# A nanobody on a SET domain: a study in molecular recognition

The target was a SET domain-containing protein-lysine N-methyltransferase from Verrucomicrobiota, and the sequence shown may be one domain of it. Enzymes of this family transfer methyl groups to lysine side chains. The binder was a nanobody, a single-domain antibody fragment that reads its target mainly through three loops, CDR1 to CDR3. Nothing here was measured at the bench: the structures and the effects on binding are all computational predictions.

Target sequence: MSKIQKWTAEDFEIRTSTIEGAGMGLFARHAIGKEDTIGYYTGEVITEKEFHDPNRPFSAYVMWVTKDHILVGEGPKANYTRYINHDDEPNAFLVVSSRWKTARFQALRDIEPGEEILFDYGEDYWE

Starting binder sequence: QVQLQESGGGLVQAGGSLRLSCAAAGRTSSLGFMGWFRQAPGKEREFVGTMRLSSGNTYYADSVKGRFIISRDNAKNTVYLQMNSLKPEDTAVYYCAAQGPYGVNFNNMKYWGQGTQVTVSS

Computed backbone of the complex, before any changes:
Amino acid sequence: MSKIQKWTAEDFEIRTSTIEGAGMGLFARHAIGKEDTIGYYTGEVITEKEFHDPNRPFSAYVMWVTKDHILVGEGPKANYTRYINHDDEPNAFLVVSSRWKTARFQALRDIEPGEEILFDYGEDYWE
Amino acid sequence: QVQLQESGGGLVQAGGSLRLSCAAAGRTSSLGFMGWFRQAPGKEREFVGTMRLSSGNTYYADSVKGRFIISRDNAKNTVYLQMNSLKPEDTAVYYCAAQGPYGVNFNNMKYWGQGTQVTVSS
């Protein structure tokens, strides 16, 4: 079980997604090995009550770890993983830990340079 | 393995109301969120609102807050979009969409319906 993140923001490119309607996407600059940790989702931590506060600014970038630990992928606390989009033919998978309050993406297979990083919402893994 | 079917679209005068329905079928127990998107002619598809199915709590785009209300039936297989105080700018194809309990980007949902046309005349 991987605990070490090999990659940083410099190893990825943010540009128009290959997925229609998804806006920007995240692309590998280098080959990434199967099961390598691509990155941890980061952002402002809020509760479910705060998420539904009508005065809170809208964001489409949300990672729900627990009802008391929701990550909002906006602003300076967010990182490159906010740009990872869904596809039915994924090359990454999401691992969520309620104990450690983390959500991370790992490579599902070897990823070649230039590929968009993509995951399938229905293929979550838990620790 | 989830299929979504919208209904209830049509023509309505400005200031009027319309209620859209979205029925989910298949492995619906895997769903965490169901919601609505729209695409006007010549524009990008935009998020309208979503409901977290476990709680019934809702989350809306700023452009529709206070005018649109998402609700569901007790069976939790159908969600509705009540659209009030409609404006010509609300004219669009409205899509139902759904995904699991964890959202990374609501603008890129896993399951999509075929869409239903809403036309608001002045």

Residues are numbered sequentially along each chain, not by an antibody scheme.

## The starting complex

In the modelled starting complex, CDR2 and CDR3 did most of the work. In CDR2, the binder's R52 formed a salt bridge with the target's E48, while S55 and N57 hydrogen-bonded to the same acid. Nearby, Y59 lay against the target's F51 and F58.

CDR3 ran alongside a target strand. Binder residues V104 and F106 made backbone hydrogen bonds with V62 and A60, and F106 also rested on F51. At the far end of the loop, K110 formed a salt bridge with D120. CDR1 contributed F33, set against the target's W64. This design was the first baseline.

## Positions 55 and 30, at the edge of the site

The first candidate carried one CDR2 mutation, S55->G. S55->G in the binder, when compared with the baseline, was predicted to produce tighter binding, and the gain was plain. The hydrogen bond from S55 to the target's E48 disappeared, and G55 made no steady contact of its own. Elsewhere, S30 came to rest on W126 and Y102 on L94 and Y121, while N105 and N108 lost backbone hydrogen bonds to Y121. The serine's bond may have been dispensable because R52 and N57 still held E48, but the contacts do not fully explain the gain. The glycine was carried forward.

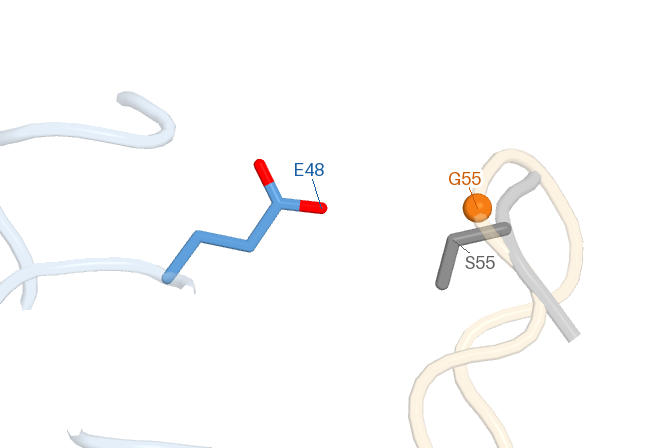
S55->G in CDR2 beside the target's E48, with the old side chain in gray, the new one in orange and the target's residues in blue. Dashes in these pictures mark polar contacts in a single prediction; the discussion ignores those that don't recur across predictions.

The second candidate changed CDR1 through S30->R. The model estimated that S30->R did not change binding appreciably. In the baseline, S30 touched the target's W126; in the candidate, the R30 side chain hydrogen-bonded to the backbone of G122 instead. One modest contact seems to have replaced another. S30 stayed in the baseline.

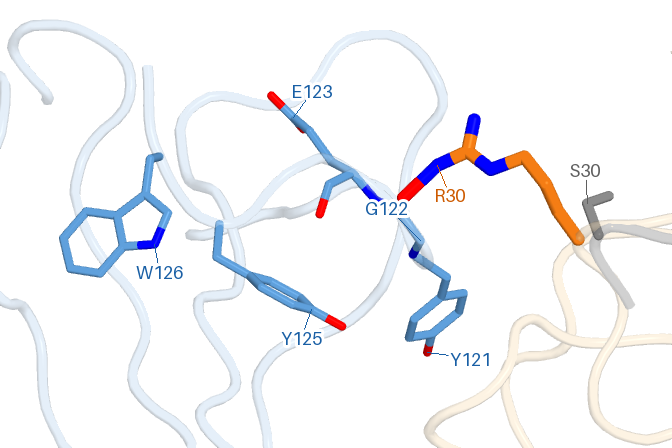
S30->R in CDR1, near the target's Y121, G122, E123, Y125 and W126.

## The middle of CDR3, positions 102 to 106

The third candidate carried N105->I. By the model's prediction, N105->I seemed to help binding, again by a plain margin. N105 had leaned on the target's Y61. I105 sat among Y41, M63, F105 and F119, and its backbone hydrogen-bonded to Y121. The whole pose shifted, bringing framework residues E44 and R45 against G23 and G21. The likely reason is polarity: a greasy side chain suits these largely nonpolar neighbors better than an amide does. I105 joined G55 in the baseline.

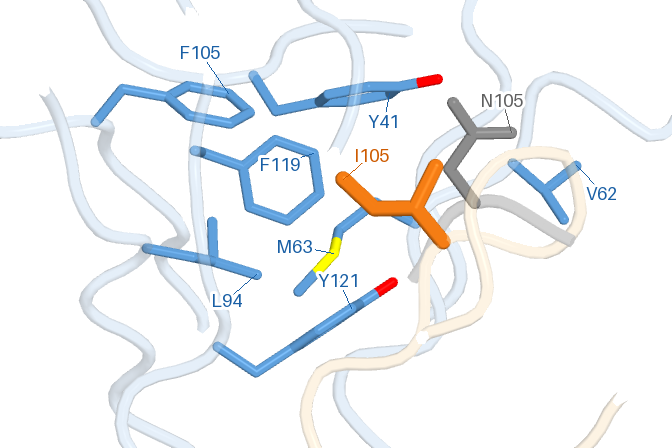
N105->I in CDR3 among the target's Y41, V62, M63, L94, F105, F119 and Y121, with the old binder laid onto the new pose.

The fourth candidate combined S54->D in CDR2 with Y102->I and F106->L in CDR3. Together, S54->D, Y102->I and F106->L in the binder, when compared with the baseline, were predicted to produce equivalent binding. Position 54 had no steady contact before or after. I102 brushed W64, V65 and V96, where Y102 had only grazed W64. L106 kept F51, V62 and the backbone pairing with V62, but lost F106's contacts with A60 and W64. Y59 also let go of E48. Gains and losses may have offset one another, though the combination cannot show which mutation did what. The baseline stood.

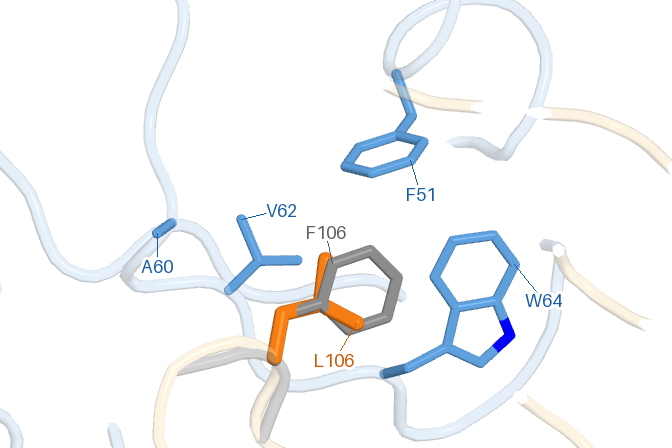
F106->L, from the candidate that also carried S54->D and Y102->I, near the target's F51, A60, V62 and W64.

The fifth candidate carried F106->I alone. The model estimated that F106->I greatly diminished binding. F106 had covered F51, A60, V62 and W64 and paired with V62 through the backbone. I106 kept only A60 and V62 and lost the pairing. N57 and Y59 also lost their hydrogen bonds to E48. Isoleucine is greasy too, but it is smaller than phenylalanine and lacks an aromatic ring, which probably left this patch poorly covered. F106 was retained.

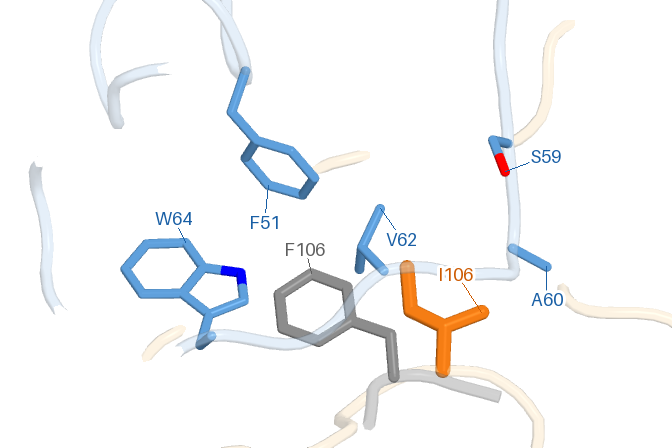
F106->I in CDR3, near the target's F51, S59, A60, V62 and W64.

The sixth candidate carried F106->L alone. F106->L seemed, in the model's judgment, to hurt binding, and by a large margin. L106 kept F51, V62 and the backbone pairing but gave up A60 and W64, just as it had in the fourth candidate. Here, however, N57 as well as Y59 lost its hydrogen bond to E48. The smaller side chain probably covered less of the surface. Since the same mutation had been part of a roughly neutral combination, its cost appears to depend on its companions. F106 stayed.

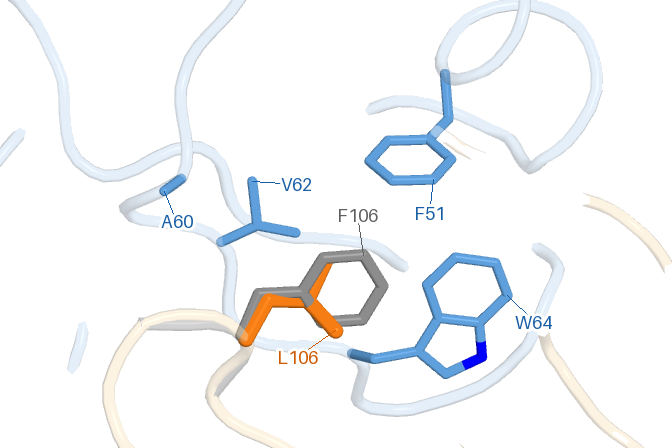
F106->L as a single mutation, near the target's F51, A60, V62 and W64.

## CDR2 and the far end of CDR3

The seventh candidate combined T58->L and Y59->L in CDR2 with Y111->F in CDR3. T58->L, Y59->L and Y111->F in the binder, when compared with the baseline, were predicted to produce much looser binding. T58's backbone hydrogen bond to H52 was lost. Y59 had hydrogen-bonded to E48 and lain against E48, F51, H52 and W64; L59 reached only F51 and F58. F111 gained W126, but the framework contacts with G23 and A60 went. Leucine cannot replace tyrosine's hydroxyl, a plausible part of the loss, though three mutations were entangled here. None was kept.

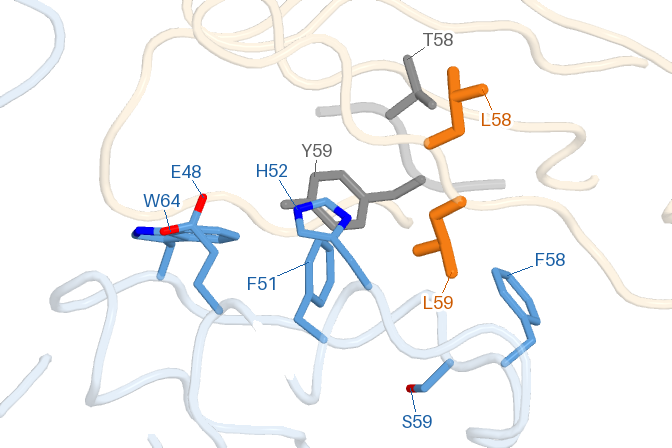
T58->L and Y59->L in CDR2, near the target's E48, F51, H52, F58, S59 and W64.

The eighth candidate joined Y59->D in CDR2 to N107->Y and N108->Y in CDR3. The model estimated that Y59->D, N107->Y and N108->Y together strongly diminished binding. It also found no placement it could trust, so the new contacts cannot be read. In the baseline, N107 paired with A60 through the backbone, and N108 hydrogen-bonded to N85 and to the backbones of H86 and, through its own backbone, Y121. Two bulky tyrosines may not have fitted where the asparagines sat, but no single mutation can be blamed. The baseline was unchanged.

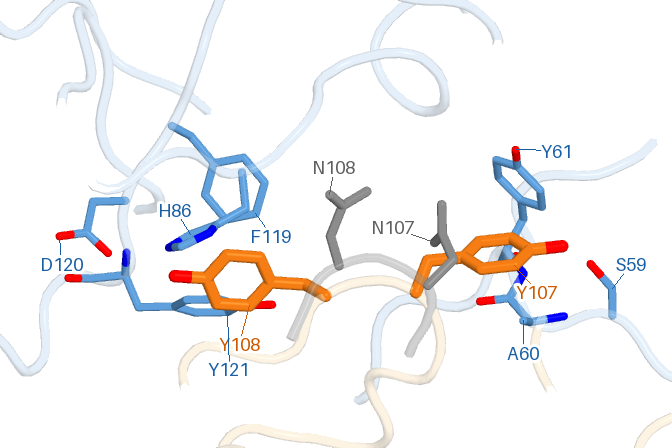
N107->Y and N108->Y, near the target's S59, A60, Y61, H86, F119, D120 and Y121, with the variant laid onto the earlier design's pose.

The ninth candidate combined F33->M in CDR1 with I105->L and K110->E in CDR3. Taken together, F33->M, I105->L and K110->E seemed, by prediction, to hurt binding severely. Once more the modelled pose was too uncertain to interpret. The baseline's F33 sat on W64, I105 filled its nonpolar surroundings, and K110 formed salt bridges with the target's D88 and D120. Reversing the charge at 110 would set acid against acid, a likely contributor, but the other two changes cannot be separated from it. All three were dropped.

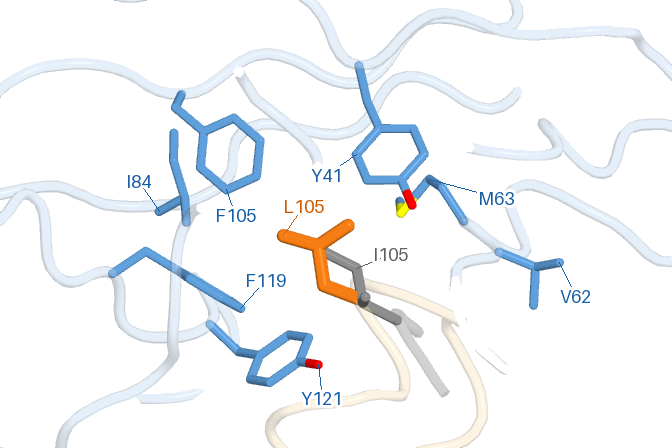
I105->L in CDR3, near the target's Y41, V62, M63, I84, F105, F119 and Y121, with the variant laid onto the earlier design's pose.

## The CDR3 strand beside V62 and W64

The tenth candidate brought together Y102->I, V104->A and F106->L. Y102->I, V104->A and F106->L in the binder, when compared with the baseline, were predicted to produce tighter binding, by a plain margin. I102 settled on the target's V96, where Y102 had merely grazed W64. A104 preserved the backbone pairing with W64. This time L106 held everything F106 had held: F51, A60, V62, W64 and the backbone pairing with V62. A nonpolar I102 against a nonpolar V96 is a reasonable match, but credit belongs to the trio, especially as F106->L alone had fared badly. All three entered the baseline.

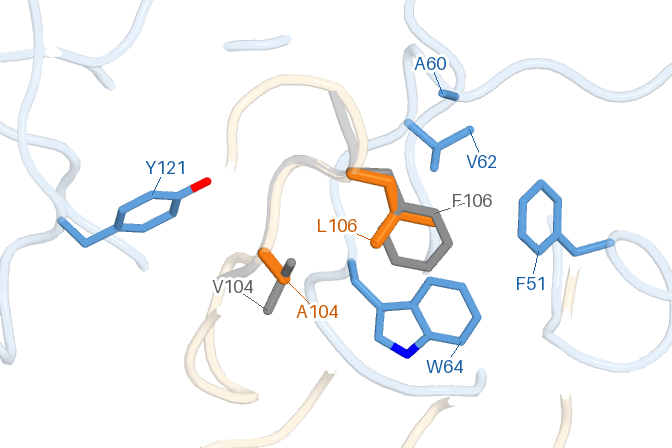
V104->A and F106->L in CDR3, near the target's F51, A60, V62, W64 and Y121.

## Around E48, and back to CDR3

The eleventh candidate carried R52->Y in CDR2. The model estimated that R52->Y greatly diminished binding. Y52 still lay against E48 and W64, but the salt bridge to E48 was gone, and N57 and Y59 lost their hydrogen bonds to the same acid. Tyrosine has no positive charge to offer an acid, which probably explains much of the drop. R52 remained.

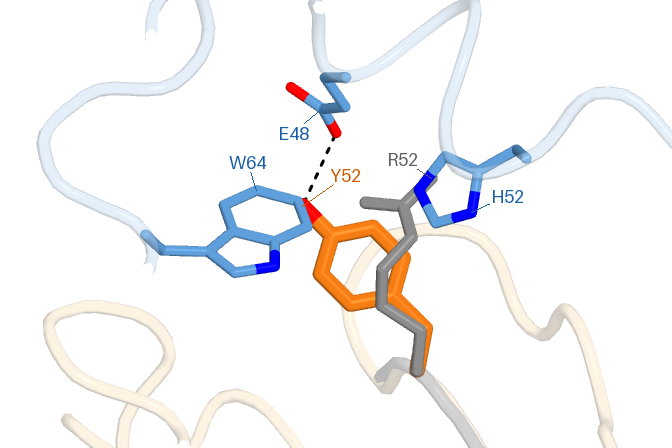
R52->Y in CDR2, near the target's E48, H52 and W64, with the old binder laid onto the new pose.

The twelfth candidate combined Y59->L with I105->E and Y111->W. As a set, Y59->L, I105->E and Y111->W seemed, on the model's estimate, to hurt binding badly. No reliable pose emerged. In the baseline, Y59 held E48 and its neighbors, I105 rested on M63 and F119, and Y111 had no steady contact. A charged glutamate is an unlikely partner for M63 and F119, though its share of the loss is unknown. The baseline held.

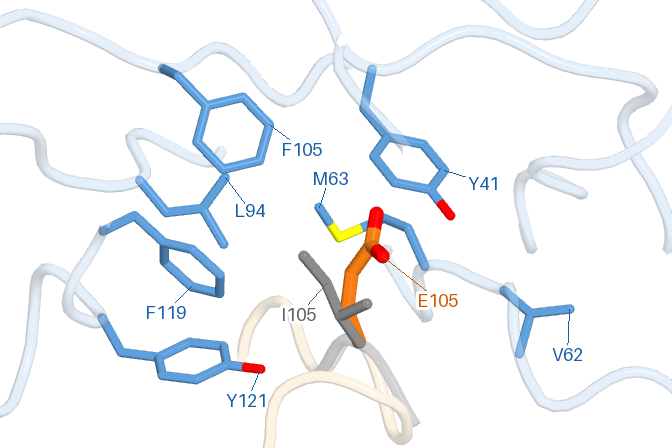
I105->E in CDR3, near the target's Y41, V62, M63, L94, F105, F119 and Y121, with the variant laid onto the earlier design's pose.

The thirteenth candidate joined R52->S and N57->T in CDR2 to I102->V in CDR3. R52->S, N57->T and I102->V in the binder, when compared with the baseline, were predicted to produce looser binding, a plain loss rather than a large one. S52 only skimmed E48, without a salt bridge. T57 kept H52 but lost the hydrogen bond to E48, and V102 touched W64, V65 and V96 lightly. Weaker engagement of E48 is the likeliest cause, shared in unknown parts between the mutations. None was adopted.

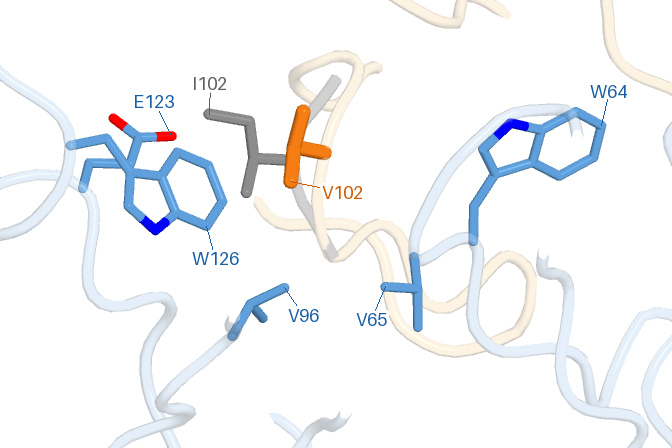
I102->V in CDR3, near the target's W64, V65, V96, E123 and W126.

The fourteenth candidate carried I105->N, restoring the original residue in the improved background. The model estimated that I105->N strongly diminished binding. N105 returned to Y61 and lost M63 and F119, while keeping its backbone hydrogen bond to Y121. The pose shifted, and the framework contacts with G21 and G23 were lost. As before, a polar amide appears to suit these nonpolar neighbors poorly. I105 was kept.

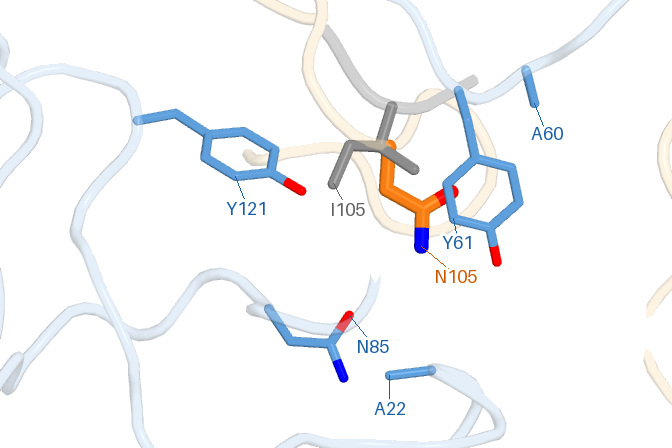
I105->N in CDR3, near the target's A22, A60, Y61, N85 and Y121, with the old binder laid onto the new pose.

The fifteenth candidate carried T58->Y in CDR2. T58->Y seemed, by prediction, not to matter for binding. Threonine and tyrosine alike made only slight contact with H52, while neighboring Y59 exchanged its packing against E48 for F58. A side chain with so little contact probably has little influence. T58 stayed.

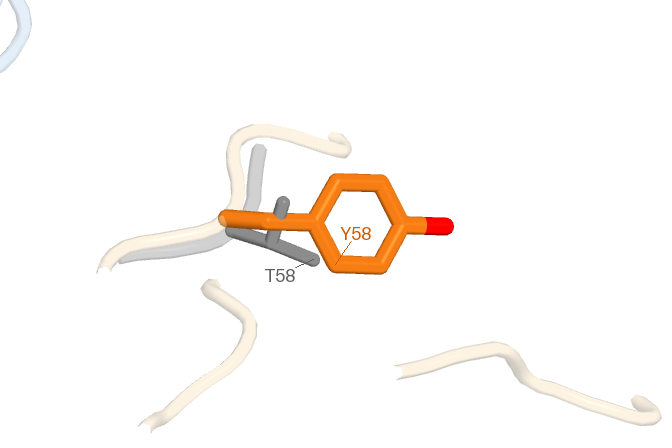
T58->Y in CDR2, where no target residue is close enough to be drawn.

The sixteenth candidate carried L106->I in CDR3. L106->I in the binder, when compared with the baseline, was predicted to produce looser binding, by a plain margin. I106 kept A60 and V62 but lost F51, W64 and the backbone pairing with V62, the same losses seen when isoleucine replaced phenylalanine. Isoleucine and leucine are equal in size and greasiness, so the difference probably lies in shape. L106 stayed.

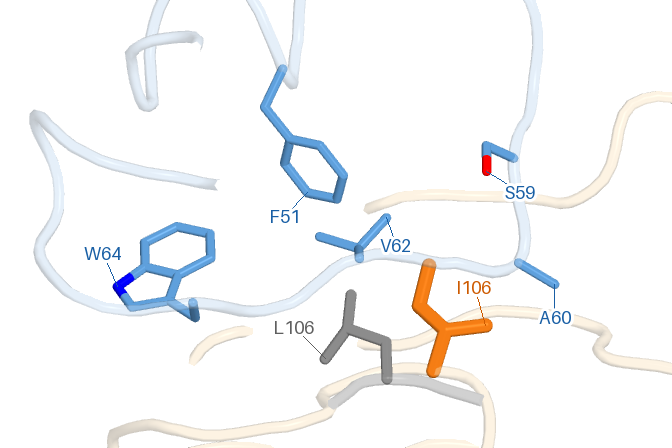
L106->I in CDR3, near the target's F51, S59, A60, V62 and W64.

The seventeenth candidate carried Y59->L alone. The model estimated that Y59->L greatly diminished binding. L59 kept F51 and gained F58, but lost E48, H52 and W64, along with the hydrogen bond to E48. N57's bond to E48 went too. Without a hydroxyl or an aromatic ring, leucine could not do tyrosine's double duty. Y59 was retained.

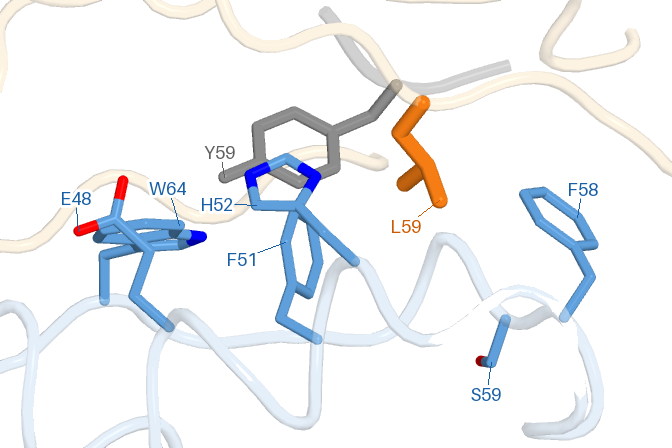
Y59->L in CDR2, near the target's E48, F51, H52, F58, S59 and W64.

## The final complex

The best design was therefore the tenth candidate, carrying S55->G, N105->I, Y102->I, V104->A and F106->L. It was predicted to bind far better than the starting design, and its modelled interface was confident.

Final binder sequence: QVQLQESGGGLVQAGGSLRLSCAAAGRTSSLGFMGWFRQAPGKEREFVGTMRLSGGNTYYADSVKGRFIISRDNAKNTVYLQMNSLKPEDTAVYYCAAQGPIGAILNNMKYWGQGTQVTVSS

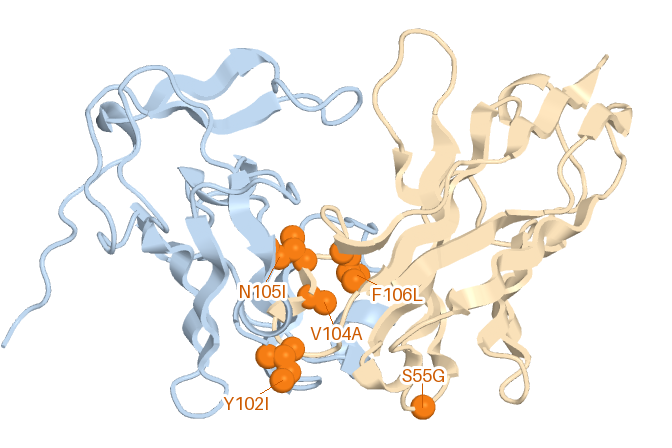
The whole final complex, with the target in pale blue, the binder in pale orange and the side chains that differ from the start as orange spheres.

## What this surface asks of a binder

The predictions favor a binder that meets E48 with charge and hydrogen bonds. R52 should stay basic: tyrosine there was costly, and serine was part of a weaker combination. Y59 should keep both its ring and its hydroxyl, since leucine alone brought a large loss. N57 supports the same acid, though it was never tested alone. G55 was favored over serine.

In CDR3, position 105 calls for a nonpolar side chain beside M63 and F119. Isoleucine beat asparagine in two backgrounds; leucine and glutamate appeared only in failed combinations, so their own effects remain open. Position 106 needs a side chain that covers F51, A60, V62 and W64. Phenylalanine did so at first, and leucine did so alongside I102 and A104, but isoleucine fell short in both backgrounds. Leucine's value thus depends on its setting.

At the far end, N107, N108 and K110 offer backbone pairing, hydrogen bonds and a positive charge facing D88 and D120. Bulky residues at 107 and 108, or an acid at 110, look inadvisable, but they were tried only in combinations. Positions 30 and 58 tolerated the single changes tried and seem to offer little leverage. The broad lesson, still a prediction, is to answer E48 with polar and charged groups, cover the nonpolar strand with well-shaped greasy ones, and judge mutations in CDR3 together with their neighbors.